# Interface mutations in a nanobody against a methyl-accepting chemotaxis protein

The starting design was a 117-residue nanobody modelled against a helical surface of a methyl-accepting chemotaxis protein from Gammaproteobacteria.

Target sequence: MDEAIALIGQLNEQSRSIEAIVSTISAIADQTNLLALNAAIEAARAGEQGRGFAVVADEVRQLAARTSLSTDEIARVVQKNRELTARVTDDMAGVAGSAELGKQQIAGVDKLMSEIHQEADRVSQTVSALSI

Starting nanobody: QVQLVESGGGLVQSGDSLRLSCTASGRISSIKLMGWYRQAPGKRRELVADISRTGSTYYADSVKGRFTISRDNTKDTVYLQMNSLKPEDTAVYYCNALLKDTMEQYWGKGTQVTVSS

Numbering is sequential along each chain. In CDR2, S52, T54 and S56 hydrogen-bonded to target D72, while D50 formed a salt bridge with target R76. From CDR1, K32 paired with target D72 and L33 lay against target R76. CDR3 placed M103 against target E19, V22 and A75, and L98 against target Q79.

All structures and binding effects came from computation, not experiment. Each mutant was built from and compared with the template, the best design up to that point.

## 1. S52→F and D101→R

The S52→F, D101→R mutant was predicted to bind far worse and was discarded. S52 had hydrogen-bonded to target D72, and the D101 backbone to target S23. No reliable pose emerged, but phenylalanine cannot replace serine's hydroxyl bond, which may have contributed.

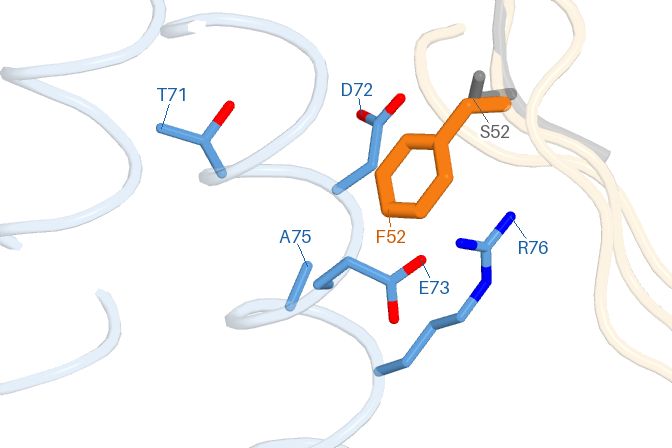
S52→F overlaid on the template's pose near target D72 and R76, with the old side chain gray, the new one orange and target residues blue. In every panel, a dashed line is a polar contact in that particular model; the text goes by what most predictions agree on, which may be fewer bonds.

## 2. D50→G and D101→G

For D50→G with D101→G, the predicted effect was strongly negative, and the template stayed. The mutant could not be placed with confidence. Glycine removes the carboxylate that paired D50 with target R76, and either mutation could have loosened its loop.

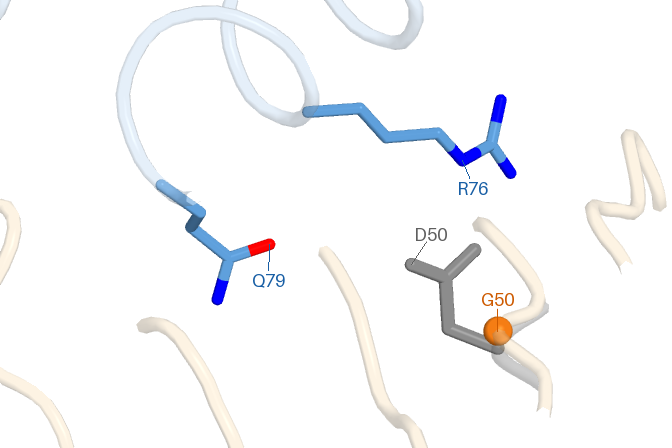
D50→G overlaid on the template's pose, beside target R76 and Q79.

## 3. Y58→L and T102→L

Y58→L with T102→L left predicted binding about unchanged, and neither was kept. L58 rested against target R76 as tyrosine had, suggesting that the ring was dispensable. Residue 102 stayed at the fringe of the interface, while D101 lost its backbone hydrogen bond to target S23.

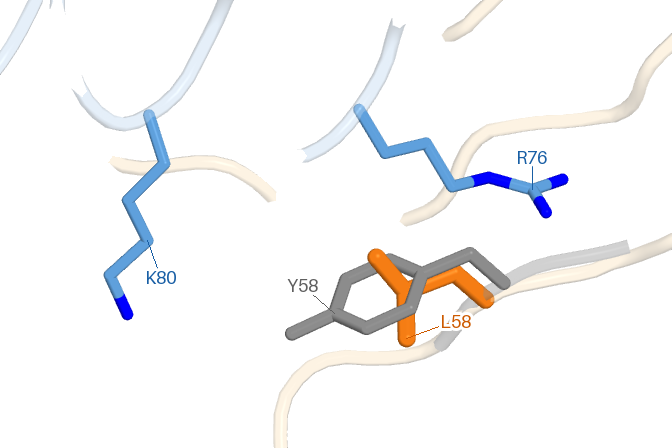
Y58→L beside target R76 and K80.

## 4. S52→K and Y58→K

Combining S52→K and Y58→K made predicted binding much worse, so the template was retained. The new contacts were uncertain. Although lysine complements target D72 in charge, it may be too long to replace S52, and K58 could have been repelled by target R76.

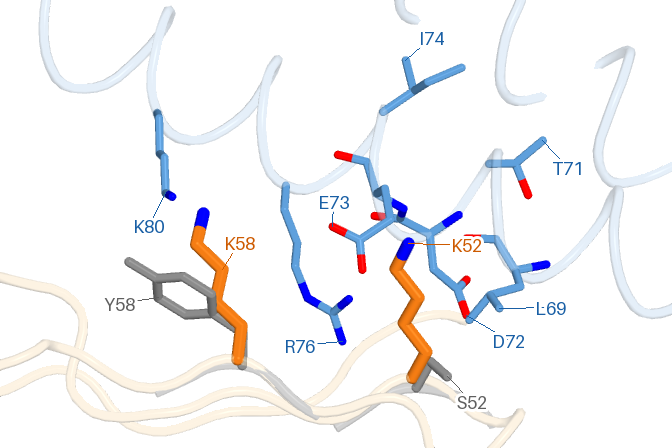
S52→K and Y58→K superimposed on the template's pose near target D72, R76 and K80.

## 5. S56→T and L98→Y

S56→T with L98→Y had a large negative predicted effect and was dropped. S56 had hydrogen-bonded to target D72 and R76, and L98 had touched target Q79. Threonine keeps a hydroxyl, so added bulk at either site is a possible cause, though no dependable pose showed this.

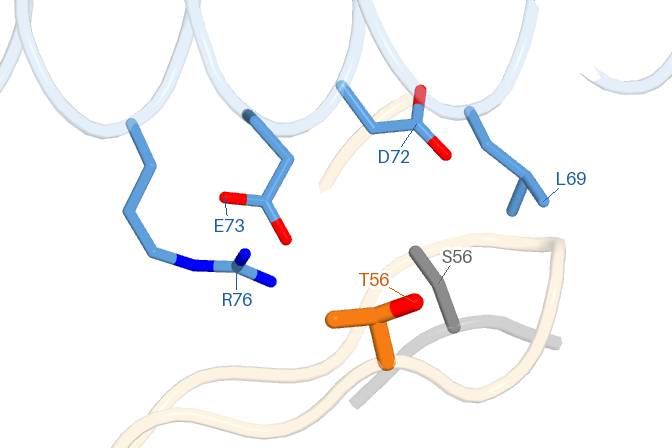
S56→T among target L69, D72, E73 and R76.

## 6. L33→M and S56→Y

With L33→M and S56→Y, the nanobody was predicted to bind far worse, and the template stood. Both original residues had contacted target R76. The mutant's placement was unresolved, but tyrosine plausibly held its hydroxyl too far out to reproduce serine's bonds.

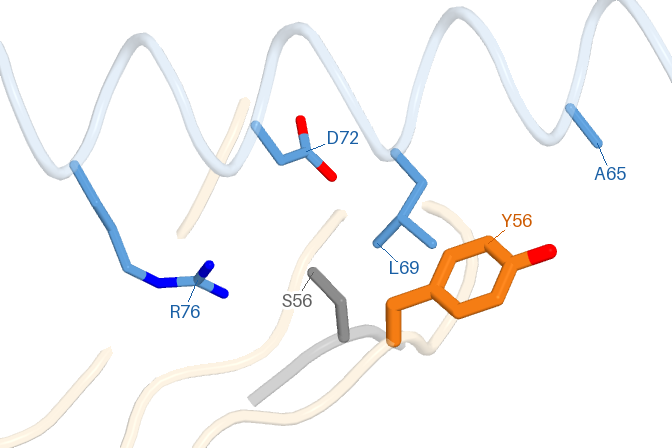
S56→Y near target A65, L69, D72 and R76.

## 7. K32→W and S56→P

The predicted effect of K32→W plus S56→P was strongly negative, and both were set aside. Tryptophan cannot make K32's salt bridge with target D72, while proline removes the S56 hydroxyl and constrains a backbone that had bonded to target R76. Either could explain the lack of a credible pose.

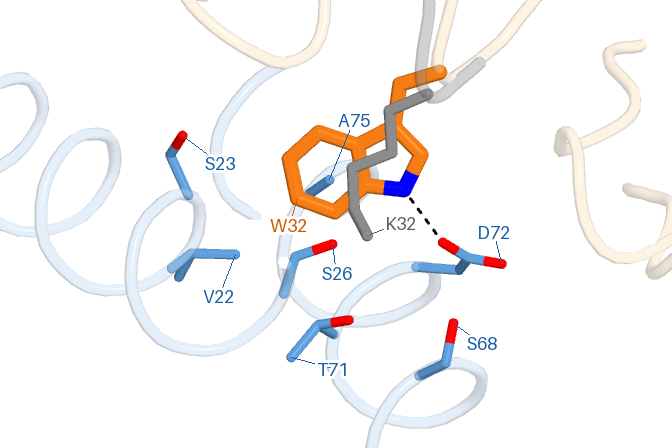
K32→W near target S26, T71, D72 and A75.

## 8. D50→R and T57→R

The mutant carrying D50→R and T57→R was predicted to bind much worse and was not retained. T57 had only grazed target R76, whereas D50 had paired with its charge. Reversing that attraction probably hurt, although the new arrangement could not be modelled reliably.

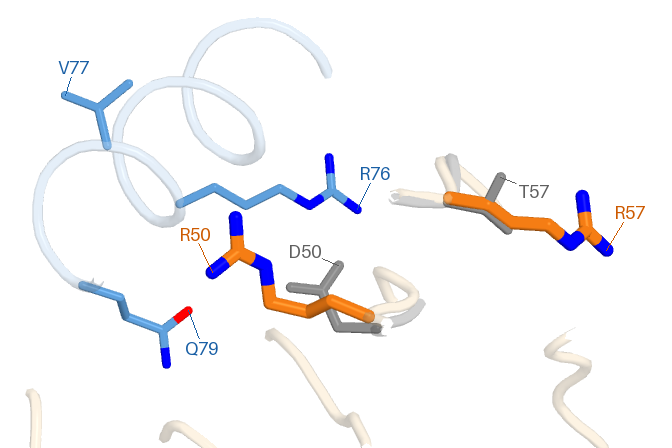
D50→R and T57→R overlaid on the template's pose, with target R76, V77 and Q79.

## 9. I28→T and M103→F

The I28→T, M103→F mutant was predicted to bind better and became the template. F103 kept methionine's packing against target E19, V22 and A75 and also reached target V78. Framework Y37 gained a hydrogen bond to target Q79, while backbone bonds were lost from residue 103 to target R82 and from K100 and D101 to target S23.

Residue 28 made no persistent contact in either form. Fuller coverage of the hydrophobic patch by the ring is thus the likelier explanation, though neither mutation was tested alone.

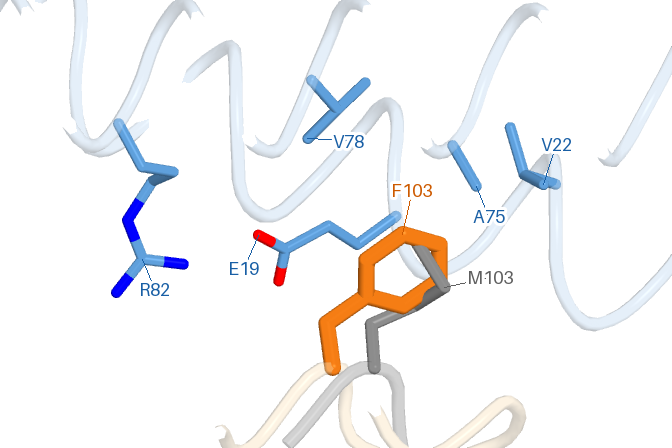
M103→F with target E19, V22, A75, V78 and R82.

## 10. L33→E and Q105→E

Together, L33→E and Q105→E had a strongly negative predicted effect, leaving mutant 9 as the template. L33 had lain against target A75 and R76, and Q105 had hydrogen-bonded to target Q79. No trustworthy pose was found; partly burying the new charges may have cost more than nearby target arginines could repay.

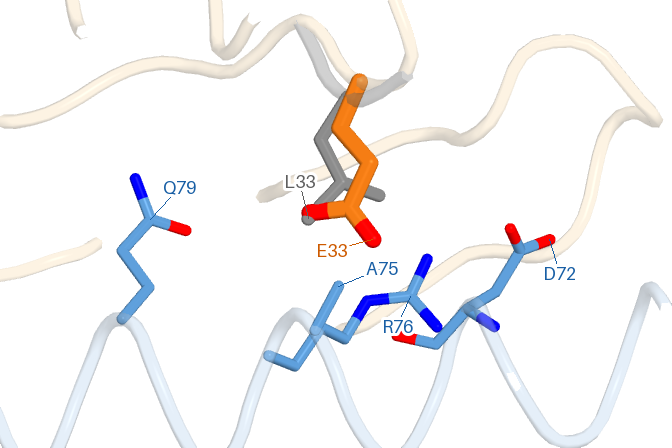
L33→E superimposed on the template's pose near target D72, A75, R76 and Q79.

## 11. S56→R and T57→W

After S56→R and T57→W, predicted binding was far worse, and the pair was discarded. S56 had bonded to target D72 and R76, with T57 only brushing the latter. The new contacts were undetermined, but the result fitted the idea that position 56 suited a small serine.

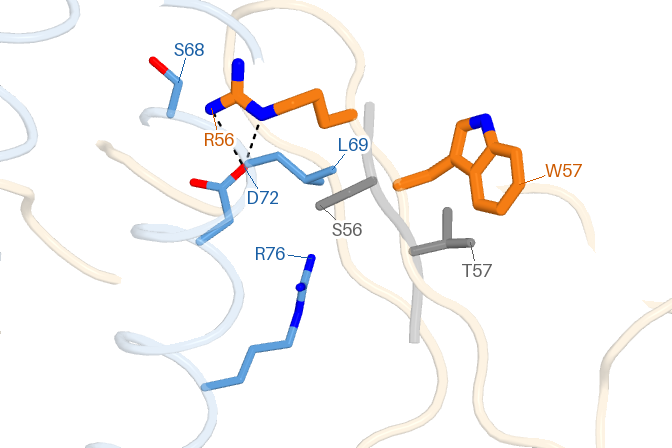
S56→R and T57→W near target S68, L69, D72 and R76.

## 12. S52→H and L98→W

S52→H with L98→W gave a mutant predicted to bind much worse, so the template was unchanged. Rings replaced smaller side chains that had sat against target D72 and Q79, respectively. Crowding would fit the earlier mutants at both positions, but no firm pose confirmed it.

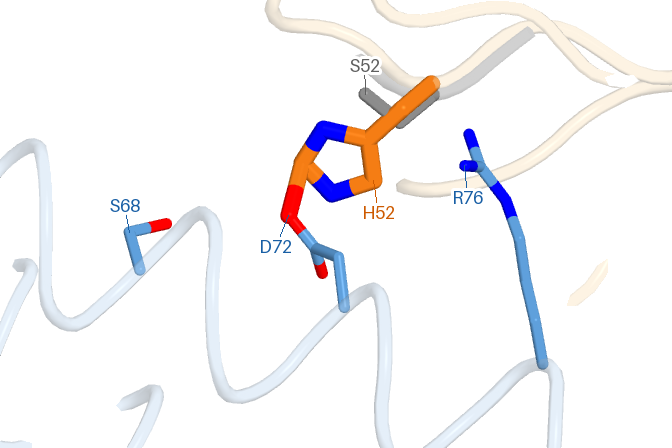
S52→H beside target S68, D72 and R76.

## 13. Y58→N and N96→D

For Y58→N with N96→D, the predicted effect was positive, and both were carried forward. N58 still lay against target R76, whereas D96 only skimmed target Q79, to which N96 had hydrogen-bonded. The backbone of F103 regained the bond to target R82. However, Y37 lost its hydrogen bond and L98 its packing with target Q79, and S56 lost its bond to target D72. These contacts do not readily explain the gain.

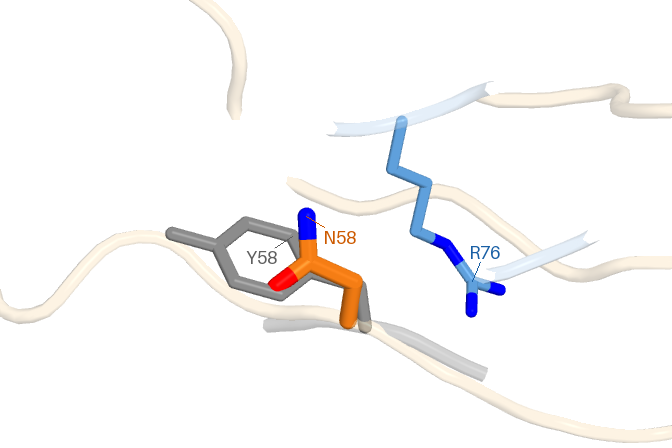
Y58→N beside target R76.

## 14. L99→D and K100→Y

With L99→D and K100→Y, the nanobody was predicted to bind better and became the new template. Residue 99 had no stable target contact before or after. Y100 gave up lysine's salt bridge with target D30, but packed against target A75 and hydrogen-bonded to target D72 and, through its backbone, target S23.

K32 took over the bridge to target D30, losing its contacts with target T71 and its packing on target D72. Tyrosine may have helped by serving neighbouring polar and nonpolar groups at once, although its effect was not isolated.

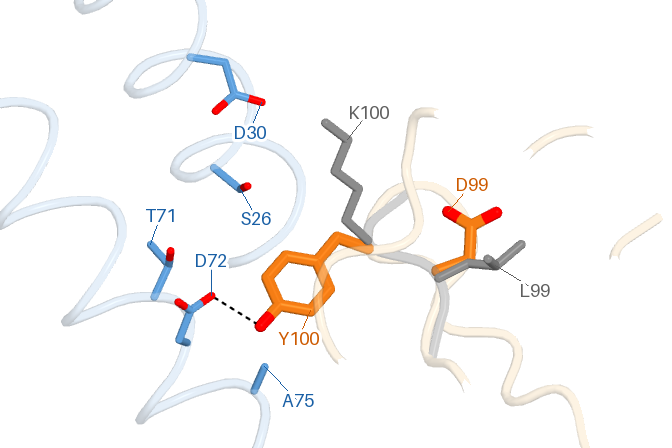
K100→Y and L99→D with target S26, D30, T71, D72 and A75.

## 15. D50→E and F103→W

D50→E plus F103→W had a large negative predicted effect and was not adopted. E50 preserved the salt bridge with target R76. W103 retained phenylalanine's contacts and added hydrogen bonds to target S23 and the backbone of target E19. The contacts leave the decline unexplained; strain from either larger side chain is one possibility.

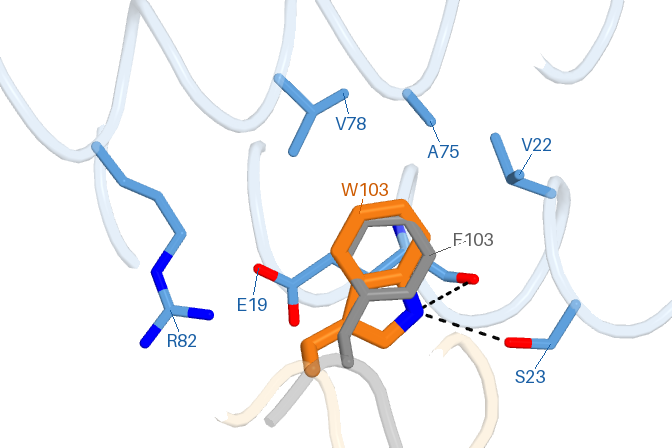
F103→W among target E19, V22, S23, A75, V78 and R82.

## 16. L98→F and Y100→K

The L98→F, Y100→K mutant was predicted to bind far worse and was dropped. It had no convincing pose. The reversion removed the tyrosine that engaged target D72 and A75, but earlier templates had tolerated lysine. An aromatic residue 98 may therefore also have fitted poorly near target Q79, consistent with mutants 5 and 12.

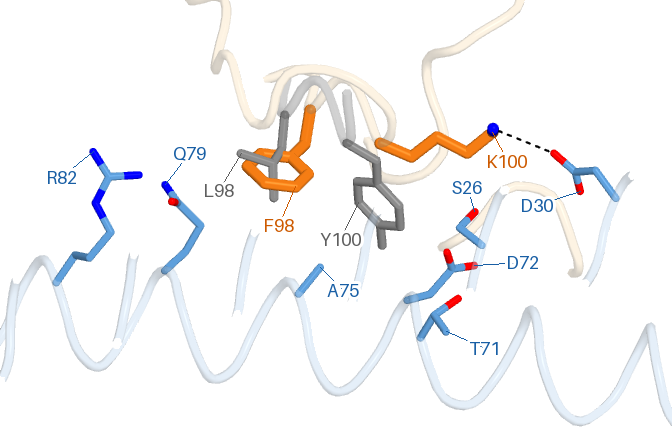
Y100→K and L98→F near target D30, D72, A75 and Q79.

## Final design and interface preferences

Mutant 14 was the best design overall, carrying I28→T, Y58→N, N96→D, L99→D, K100→Y and M103→F. It was predicted to bind far better than the starting nanobody, with moderate confidence in the modelled interface.

Final nanobody: QVQLVESGGGLVQSGDSLRLSCTASGRTSSIKLMGWYRQAPGKRRELVADISRTGSTNYADSVKGRFTISRDNTKDTVYLQMNSLKPEDTAVYYCDALDYDTFEQYWGKGTQVTVSS

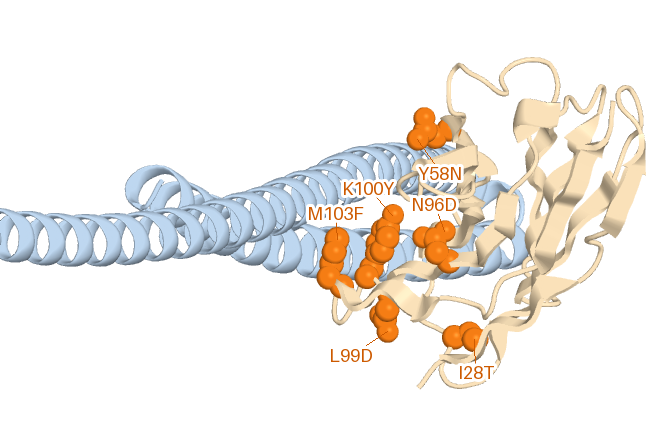
The final complex, with the target pale blue, the nanobody pale orange and side chains that differ from the start as orange spheres.

The predictions favored a compact, polar CDR2: small hydroxyl residues at 52 and 54 for target D72, with S56 and D50 engaging target R76. Position 58 did not need a ring. In CDR3, they favored F103 over target V22, A75 and V78, Y100 between target D72 and A75, and L98 near target Q79. Around this core, K32 paired with target D30, L33 lay against target R76, and framework Y37 and R44 met target E83 and D91, respectively.

Because mutations came in pairs, individual preferences remain inferences. Within that limit, the predictions argued against enlarging S52, replacing S56 or D50, placing aromatics at 98, or introducing acids at 33 and 105 together.